Biochemist: The target is a bacterial HIT domain-containing protein.

Target sequence: MHRKRDRVEANCIAPRSADREEGCIFCVINPDELVEEKELCYARTDRYPVTRGHTLVIPKRHVASYFDLHEPEVNAIHKMLSMTKKNLVEQDKTVTGFNVGVNVGKDAGQSIFHVHVHLIPRRKGDMENPQGGVRGVIPSKRTY

Starting minibinder: NELKEILKRMPKRYARNALEGLEYRKKQGASKKELKKFMKFLKRQAKKFKKFRKRYAKYYRKYYGKRNQ

A model of the two together, with the target as the first chain:
Amino acid sequence: MHRKRDRVEANCIAPRSADREEGCIFCVINPDELVEEKELCYARTDRYPVTRGHTLVIPKRHVASYFDLHEPEVNAIHKMLSMTKKNLVEQDKTVTGFNVGVNVGKDAGQSIFHVHVHLIPRRKGDMENPQGGVRGVIPSKRTY
Amino acid sequence: NELKEILKRMPKRYARNALEGLEYRKKQGASKKELKKFMKFLKRQAKKFKKFRKRYAKYYRKYYGKRNQ
Repeated sequence: MHRKRDRVEANCIAPRSADREEGCIFCVINPDELVEEKELCYARTDRYPVTRGHTLVIPKRHVASYFDLHEPEVNAIHKMLSMTKKNLVEQDKTVTGFNVGVNVGKDAGQSIFHVHVHLIPRRKGDMENPQGGVRGVIPSKRTY
Repeated sequence: NELKEILKRMPKRYARNALEGLEYRKKQGASKKELKKFMKFLKRQAKKFKKFRKRYAKYYRKYYGKRNQ
């Protein structure tokens, strides 16, 4: 009883789905950061945006690896990314591109072990020589 | 006014982006009709955020408000 009550108190702000992890910031939905919410996932603003409009798409279930997502969750995340992209472009006509990415594992730079897919709006001139895109995870290998 | 009320219903970063989007349109010479269209888009977004704040503010206040009082 106390275990279930503790989980409810720690996770009661969280949506009704699936597993929660106490102390995980992505298991809890903060309405001041919430962009969009659906049955299996939600979108929120990034607190440390790479570019203006940088958004995180996050499954409601606490799951560390993108590769452990269930197929309905993958489909829901794709739909959320598409919707968020459309709204970002409608809001800001200077957006001309996007990087979409996810870090899986500590050695790939994952610091919070709850899946969060980055949607990063890009604009002309926001970087000199943007060629390579996500190859820049290893800076010396970005261009070829 | 109407813009101020719309922006209050949005997450702060989203509201900032909305303001910049409005200013960009004005700078590009957007017509009154185009600006009105953008305001309608912002109103639809504000309605959505109002629902989110109502849904989750109740849970948030229940657990955080009591501890901070």

All structures and binding changes here come from computational prediction, not from laboratory measurement.

Does the R25Q/R55K variant improve on the starting binder?

Structural biologist: No, predicted binding is on a par, so we keep the original. Q25, in the binder's second helix, still rests against target K93 but loses arginine's hydrogen bonds to the backbone of E90 and Q91. Removing a positive charge beside K93 may offset that. In the third helix, K55 preserves the salt bridge to target E37.

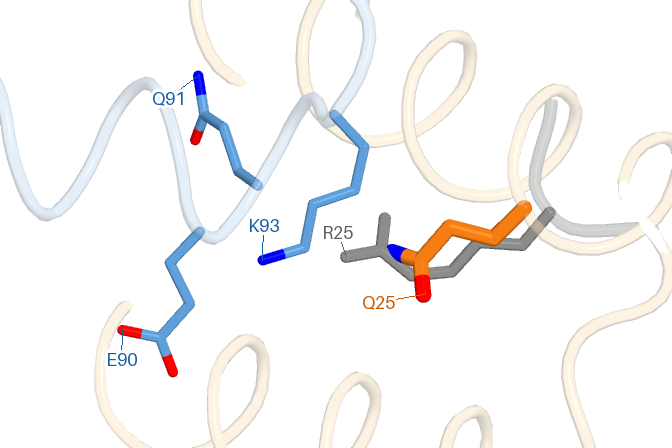
R25Q near target E90, Q91 and K93, with the old side chain gray, the new one orange and target residues blue. Dashes in these pictures mark polar contacts in a single prediction; the text goes by what most predictions agree on, which may be fewer bonds.

Biochemist: Would R13E count as affinity maturation?

Structural biologist: No, it erodes predicted affinity. R13, in the second helix, lies against target T45, R47 and P49 and hydrogen-bonds to the backbone of D46 and R47. With glutamate, the binder cannot be placed reliably. An acid near target D46 may be unfavorable.

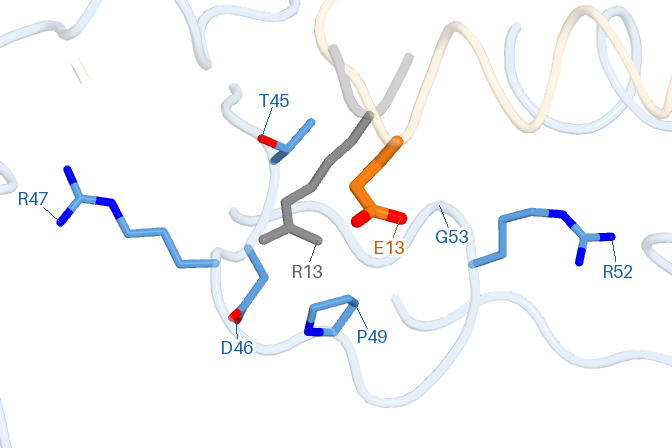
R13E with target T45, D46, R47 and P49.

Biochemist: Could F52Y/Y60R cost the binder some grip?

Structural biologist: No, the modelled grip tightens, and this becomes the working design. Y52, in the third helix, keeps phenylalanine's packing on target L34, E36 and E37, while its hydroxyl adds hydrogen bonds to E36 and the E37 backbone. Loop residue R60 reaches target P31, whereas tyrosine had no consistent partner. Either mutation could be responsible.

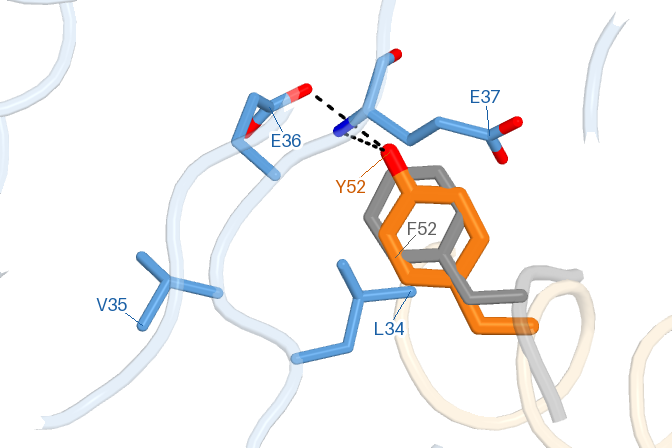
F52Y with target L34, V35, E36 and E37.

Biochemist: If the working design acquires N68Y, which way does binding move?

Structural biologist: Downward, the prediction says. Neither residue at this position in the binder's tail makes lasting contact with the target. The binder shifts its pose, but the contacts don't explain the decline.

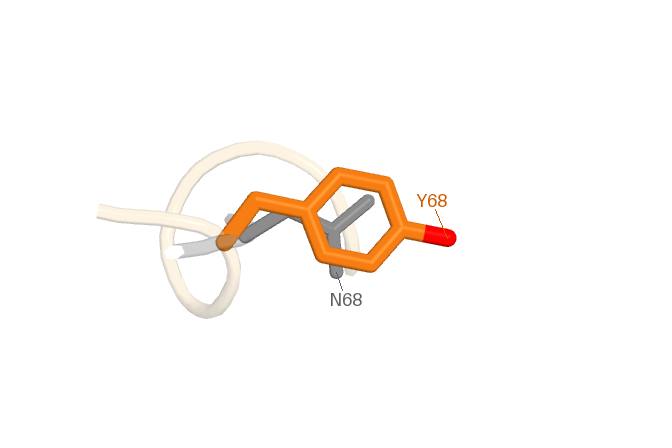
N68Y, with no target residue close enough to draw.

Biochemist: Does A18S bind better than the working design?

Structural biologist: Yes, predicted binding improves, and we carry it forward. A18, in the second helix, only grazes target Q91. Serine hydrogen-bonds to it, probably helping by supplying a polar partner with little added bulk.

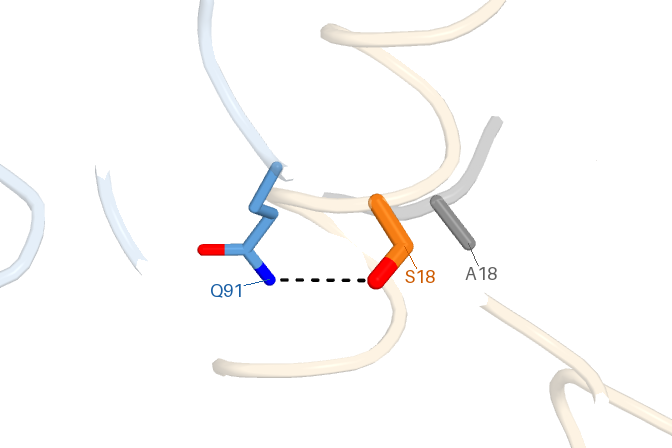
A18S beside target Q91.

Biochemist: Would N17Y/Y52R mature affinity?

Structural biologist: No, computed affinity falls sharply. Y17, in the second helix, keeps asparagine's contact with target R52 and adds G53. At binder position 52, arginine forms a salt bridge to target E36 but gives up tyrosine's contacts with L34 and E37. It also hydrogen-bonds to the target's V35 backbone, while binder K48 loses that bond, so the two may compete.

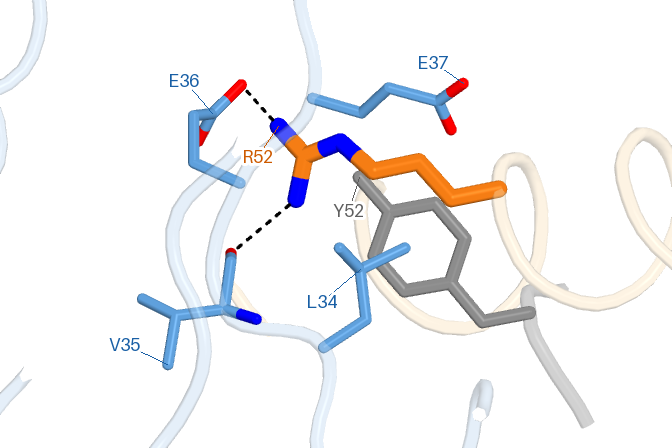
Y52R with target L34, V35, E36 and E37.

Biochemist: Might N17R/Y52R loosen the grip?

Structural biologist: Yes, greatly, in the model. R17 trades target R52 for G53 and a hydrogen bond to Q91. Arginine at binder position 52 again loses target E37 and takes over K48's bond to V35. The shared Y52R is the likelier cause, suggesting that a salt bridge cannot replace the ring, though position 17 changes in both variants.

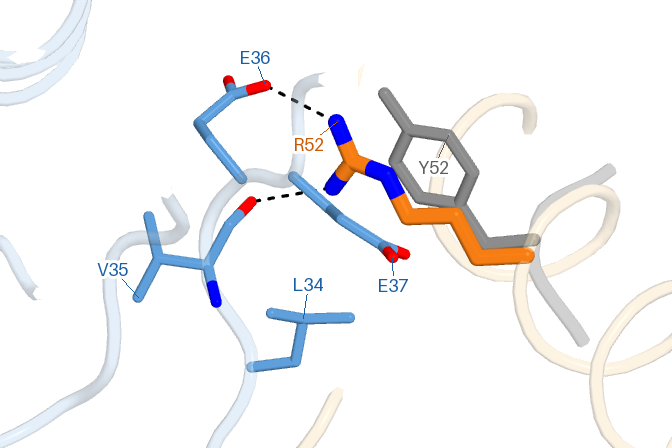
Y52R with target L34 through E37, the old binder laid onto the new pose.

Biochemist: Where would A46M/K48S take binding?

Structural biologist: Far downward, by prediction. Both sit in the third helix, where position 46 has no regular target contact before or after. K48 hydrogen-bonds to the target's V35 backbone and forms a salt bridge with E36, whereas short, neutral serine hardly reaches E36. That loss is the probable cause, although methionine could disturb the binder itself.

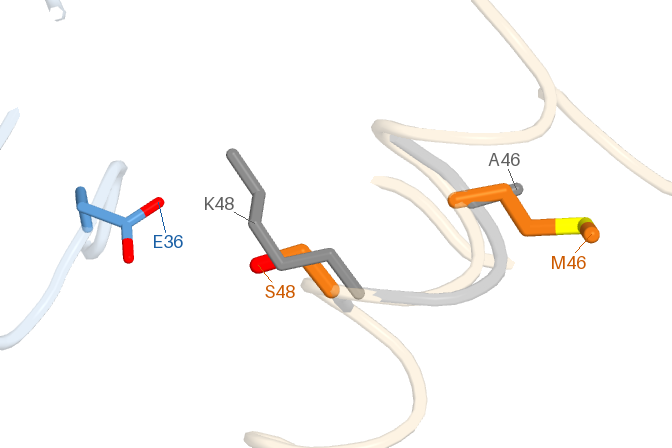
K48S and A46M with target E36, the old binder laid onto the new pose.

Biochemist: Is F38A/K48R an improvement on the working design?

Structural biologist: No, predicted binding declines steeply. R48 retains lysine's interactions with target V35 and E36. Alanine, however, loses the packing of F38, in the third helix, against target Q91. I suspect the missing ring, which may also support the binder's fold, but neither mutation is tested alone.

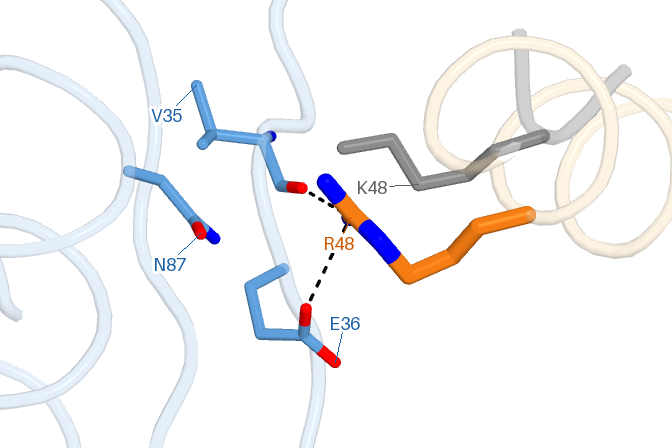
K48R with target V35, E36 and N87.

Biochemist: Now that the working design carries S18, would N68Y mature affinity?

Structural biologist: No, computed affinity stays flat. Again, neither residue engages the target consistently. The earlier decline may therefore depend on that sequence background or pose.

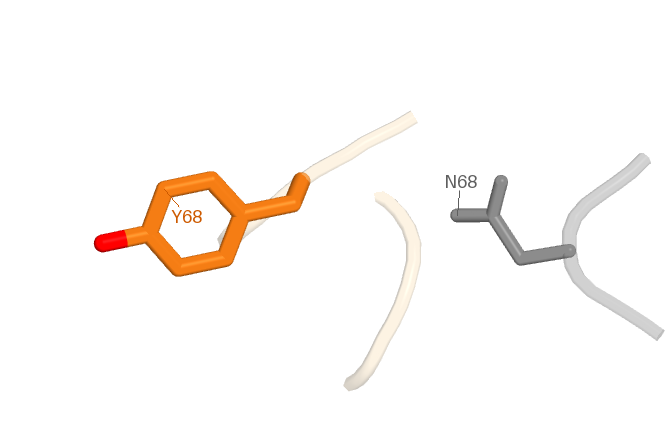
N68Y, with the old binder laid onto the new pose and no target residue close enough to draw.

Biochemist: Could K48Q/R55E weaken the binder's hold?

Structural biologist: Yes, the predicted hold is much weaker. K48 and R55 pair with E36 and E37 on a target strand. With one neutralized and the other reversed in charge, no dependable pose emerges. Presumably this acidic patch needs positive partners.

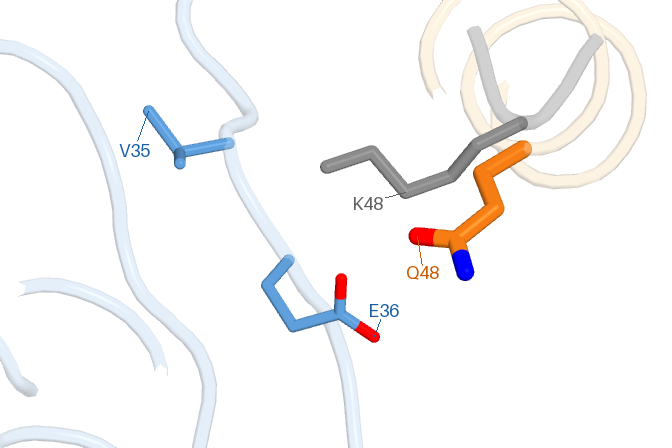
K48Q with target V35 and E36.

Biochemist: Suppose we add R13V/R60Y. Which way does binding go?

Structural biologist: Probably nowhere, as predicted binding is about the same. V13 loses the hydrogen bond to the target's D46 backbone and finds no other partner. Y60 gives up a salt bridge that R60 now makes with target D32, but keeps P31 and hydrogen-bonds to N30. Neither arginine seems indispensable, although a gain could be masking a loss.

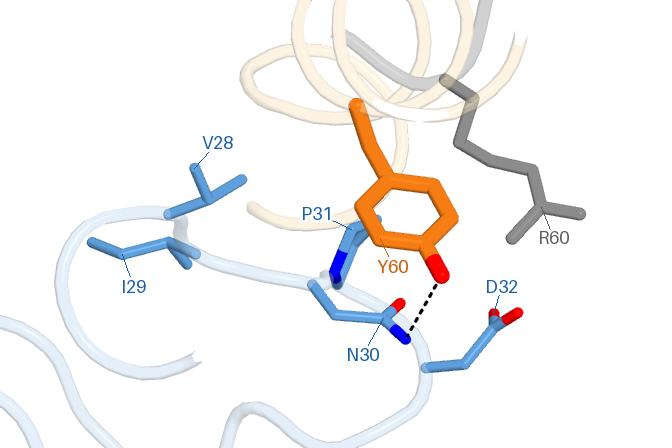
R60Y with target N30, P31 and D32.

Biochemist: Does R25H improve binding over the working design?

Structural biologist: No, the predictions are comparable. Histidine still touches target K93 but drops arginine's salt bridge and backbone hydrogen bond with E90. Binder R44 pairs with E90 instead, possibly compensating. As with glutamine, the position appears tolerant.

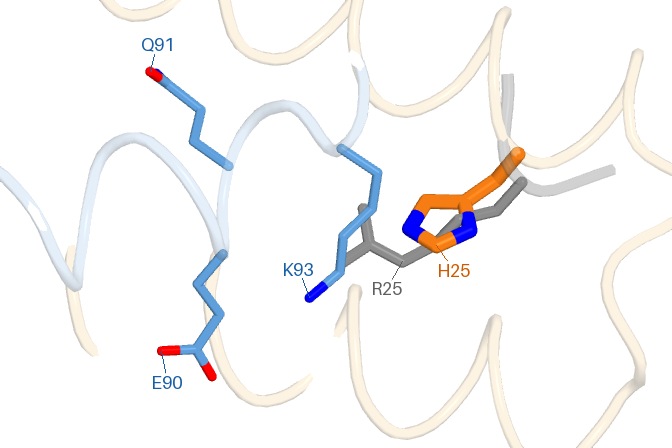
R25H near target E90, Q91 and K93.

Biochemist: Would Q45E/R55E be an affinity-maturing change?

Structural biologist: No, it badly erodes predicted affinity. Position 45, in the third helix, just brushes target N87 either way. E55 replaces the salt bridge to target E37 with a like charge nearby. Both variants containing R55E fare poorly while the one with lysine holds level, which points to charge, though each carries another mutation.

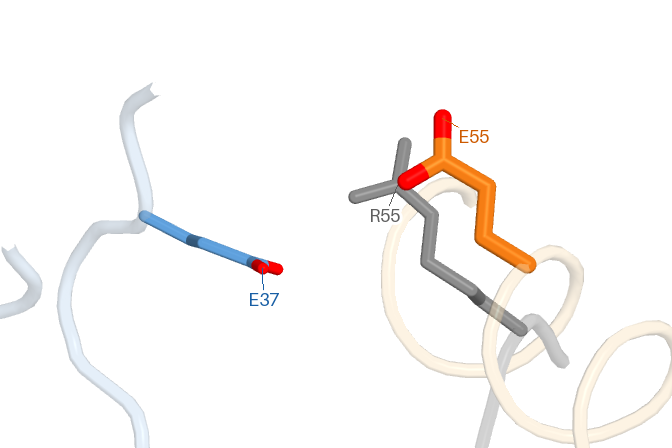
R55E beside target E37.

Biochemist: Could G21H/R60G cost some grip?

Structural biologist: Yes, the modelled grip loosens a great deal. G21, in the second helix, scarcely meets target Q91. Histidine packs against Q91, D92 and K93 and adds hydrogen bonds, but binder E20 loses its salt bridge to target R52, and binder Y24 leaves K93. Meanwhile, G60 loses target P31 and D32. Crowding at position 21 or extra flexibility at 60 could outweigh the new contacts.

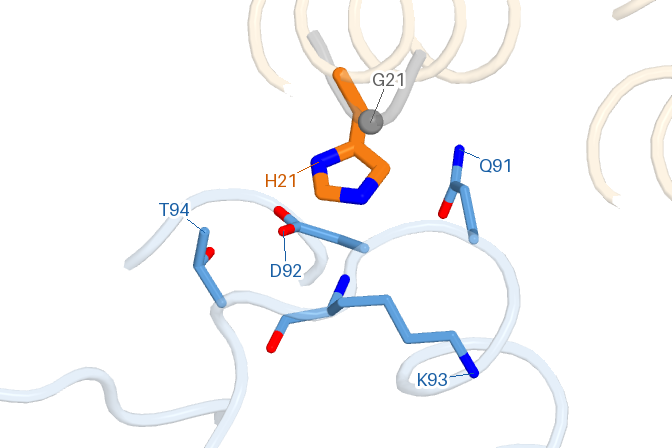
G21H with target Q91, D92, K93 and T94.

Biochemist: With Y14H/F49R, which direction would binding move?

Structural biologist: Steeply downward, the model suggests. Y14, in the second helix, packs against target Q91 and hydrogen-bonds to it through its own backbone. F49, in the third, covers target V35. The variant has no trustworthy pose, so I can only infer that a smaller ring, a charge against valine, or both suit this surface poorly.

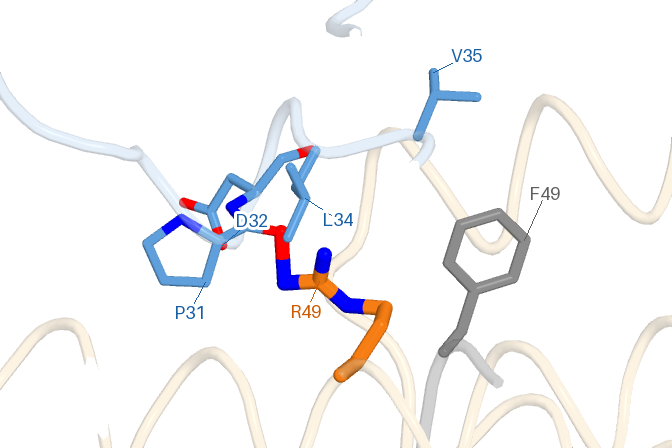
F49R with target P31, D32, L34 and V35.

Biochemist: Does R55N/Y56F bind better than the working design?

Structural biologist: No, predicted binding declines. N55 loses the salt bridge to target E37. Its neighbor Y56 packs on target I29, P31, L34 and E37 and hydrogen-bonds to E37. Phenylalanine, lacking the hydroxyl, keeps only P31 of these and meets target C12 and I13. Both mutations release E37, which may explain the result.

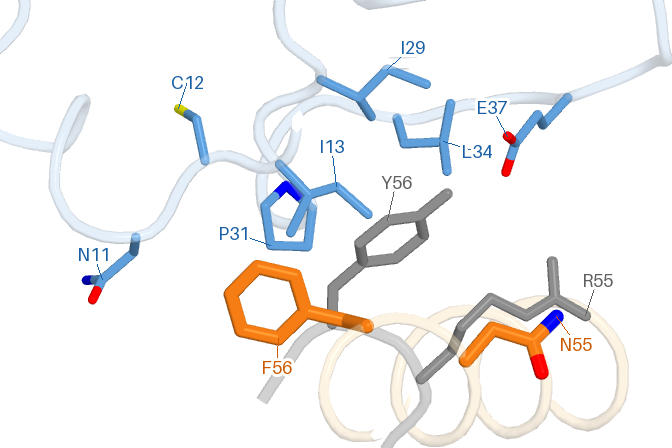
Y56F and R55N with target C12, I13, I29, P31, L34 and E37.

Biochemist: Would Y56V alone mature affinity?

Structural biologist: No, computed affinity drops. Valine touches target N11, I13 and P31 but loses I29, L34 and E37. With R55 unchanged, this shows that the tyrosine matters in the predictions, probably for both its reach and its hydroxyl.

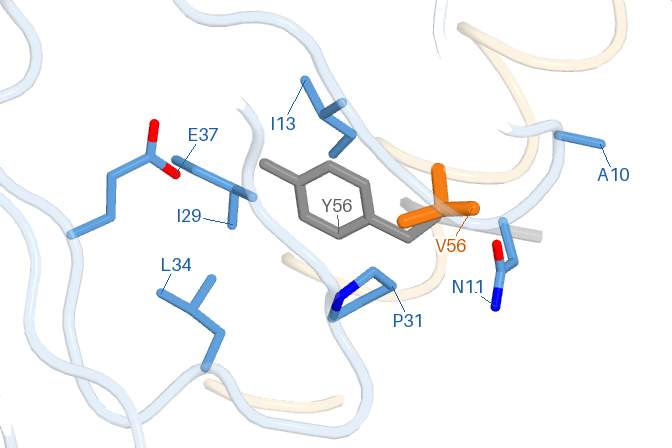
Y56V with target N11, I13, I29, P31, L34 and E37.

Biochemist: Could R13Y/R60P loosen the grip?

Structural biologist: No, the predicted grip tightens, and this becomes the working design. Y13 exchanges the hydrogen bond to the target's D46 backbone for packing on T45. P60 gives up target P31 and D32, but the pose shifts and binder Y64 settles against P31. Proline may reshape the loop to allow that, though the two mutations' contributions can't be separated.

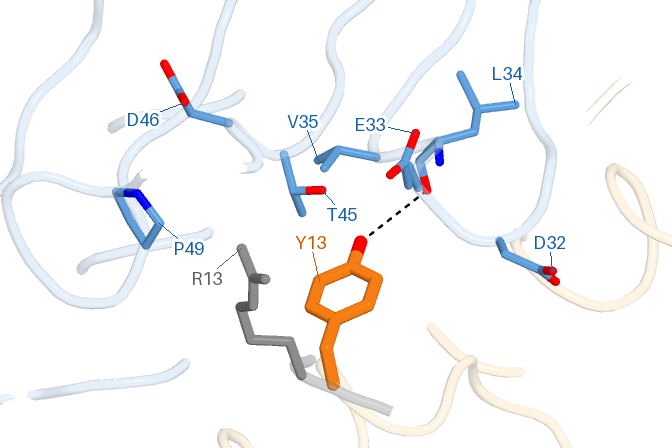
R13Y with target T45, D46 and P49.

Biochemist: Which design is best overall?

Structural biologist: That one, carrying R13Y/A18S/F52Y/Y60P relative to the start. It is predicted to bind far better than the starting binder, with a confidently modelled interface.

Final sequence: NELKEILKRMPKYYARNSLEGLEYRKKQGASKKELKKFMKFLKRQAKKFKKYRKRYAKYPRKYYGKRNQ

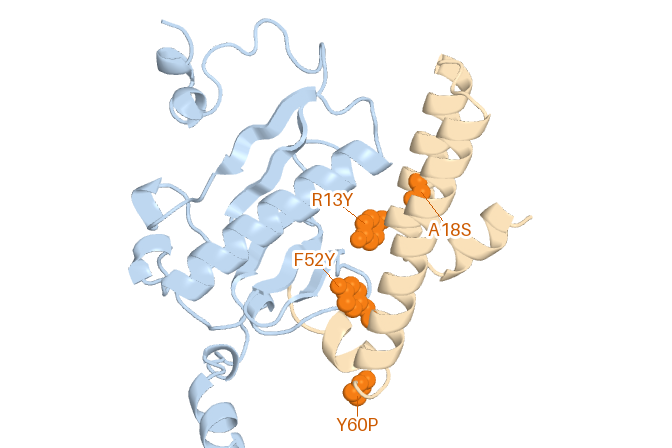
The final complex, with the target pale blue, the binder pale orange and side chains that differ from the start as orange spheres.

Biochemist: So what does this target want from a binder?

Structural biologist: Along the target's acidic strand, the predictions favor long, positive side chains at binder positions 48 and 55, facing E36 and E37. They favor tyrosines at 52 and 56, which pack and hydrogen-bond at once. Around target Q91, they favor a small hydrogen-bonding residue at binder position 18, amid the aromatic rings of Y14, F38 and F41, although F41 is untested.

At the edges, the best design has binder Y13 on target T45, E20 paired with target R52, and Y64 on the target's I29 to P31 loop. Binder positions 25 and 60 accept several side chains, and 68 shows no benefit from tyrosine.

The predictions argue against an acid at binder position 13 and valine at 56. From paired mutations, and so less certainly, they also discourage an acid at 55, a neutral residue at 48, arginine at 52, bulk at 21, and losing the large rings at 14, 38 or 49.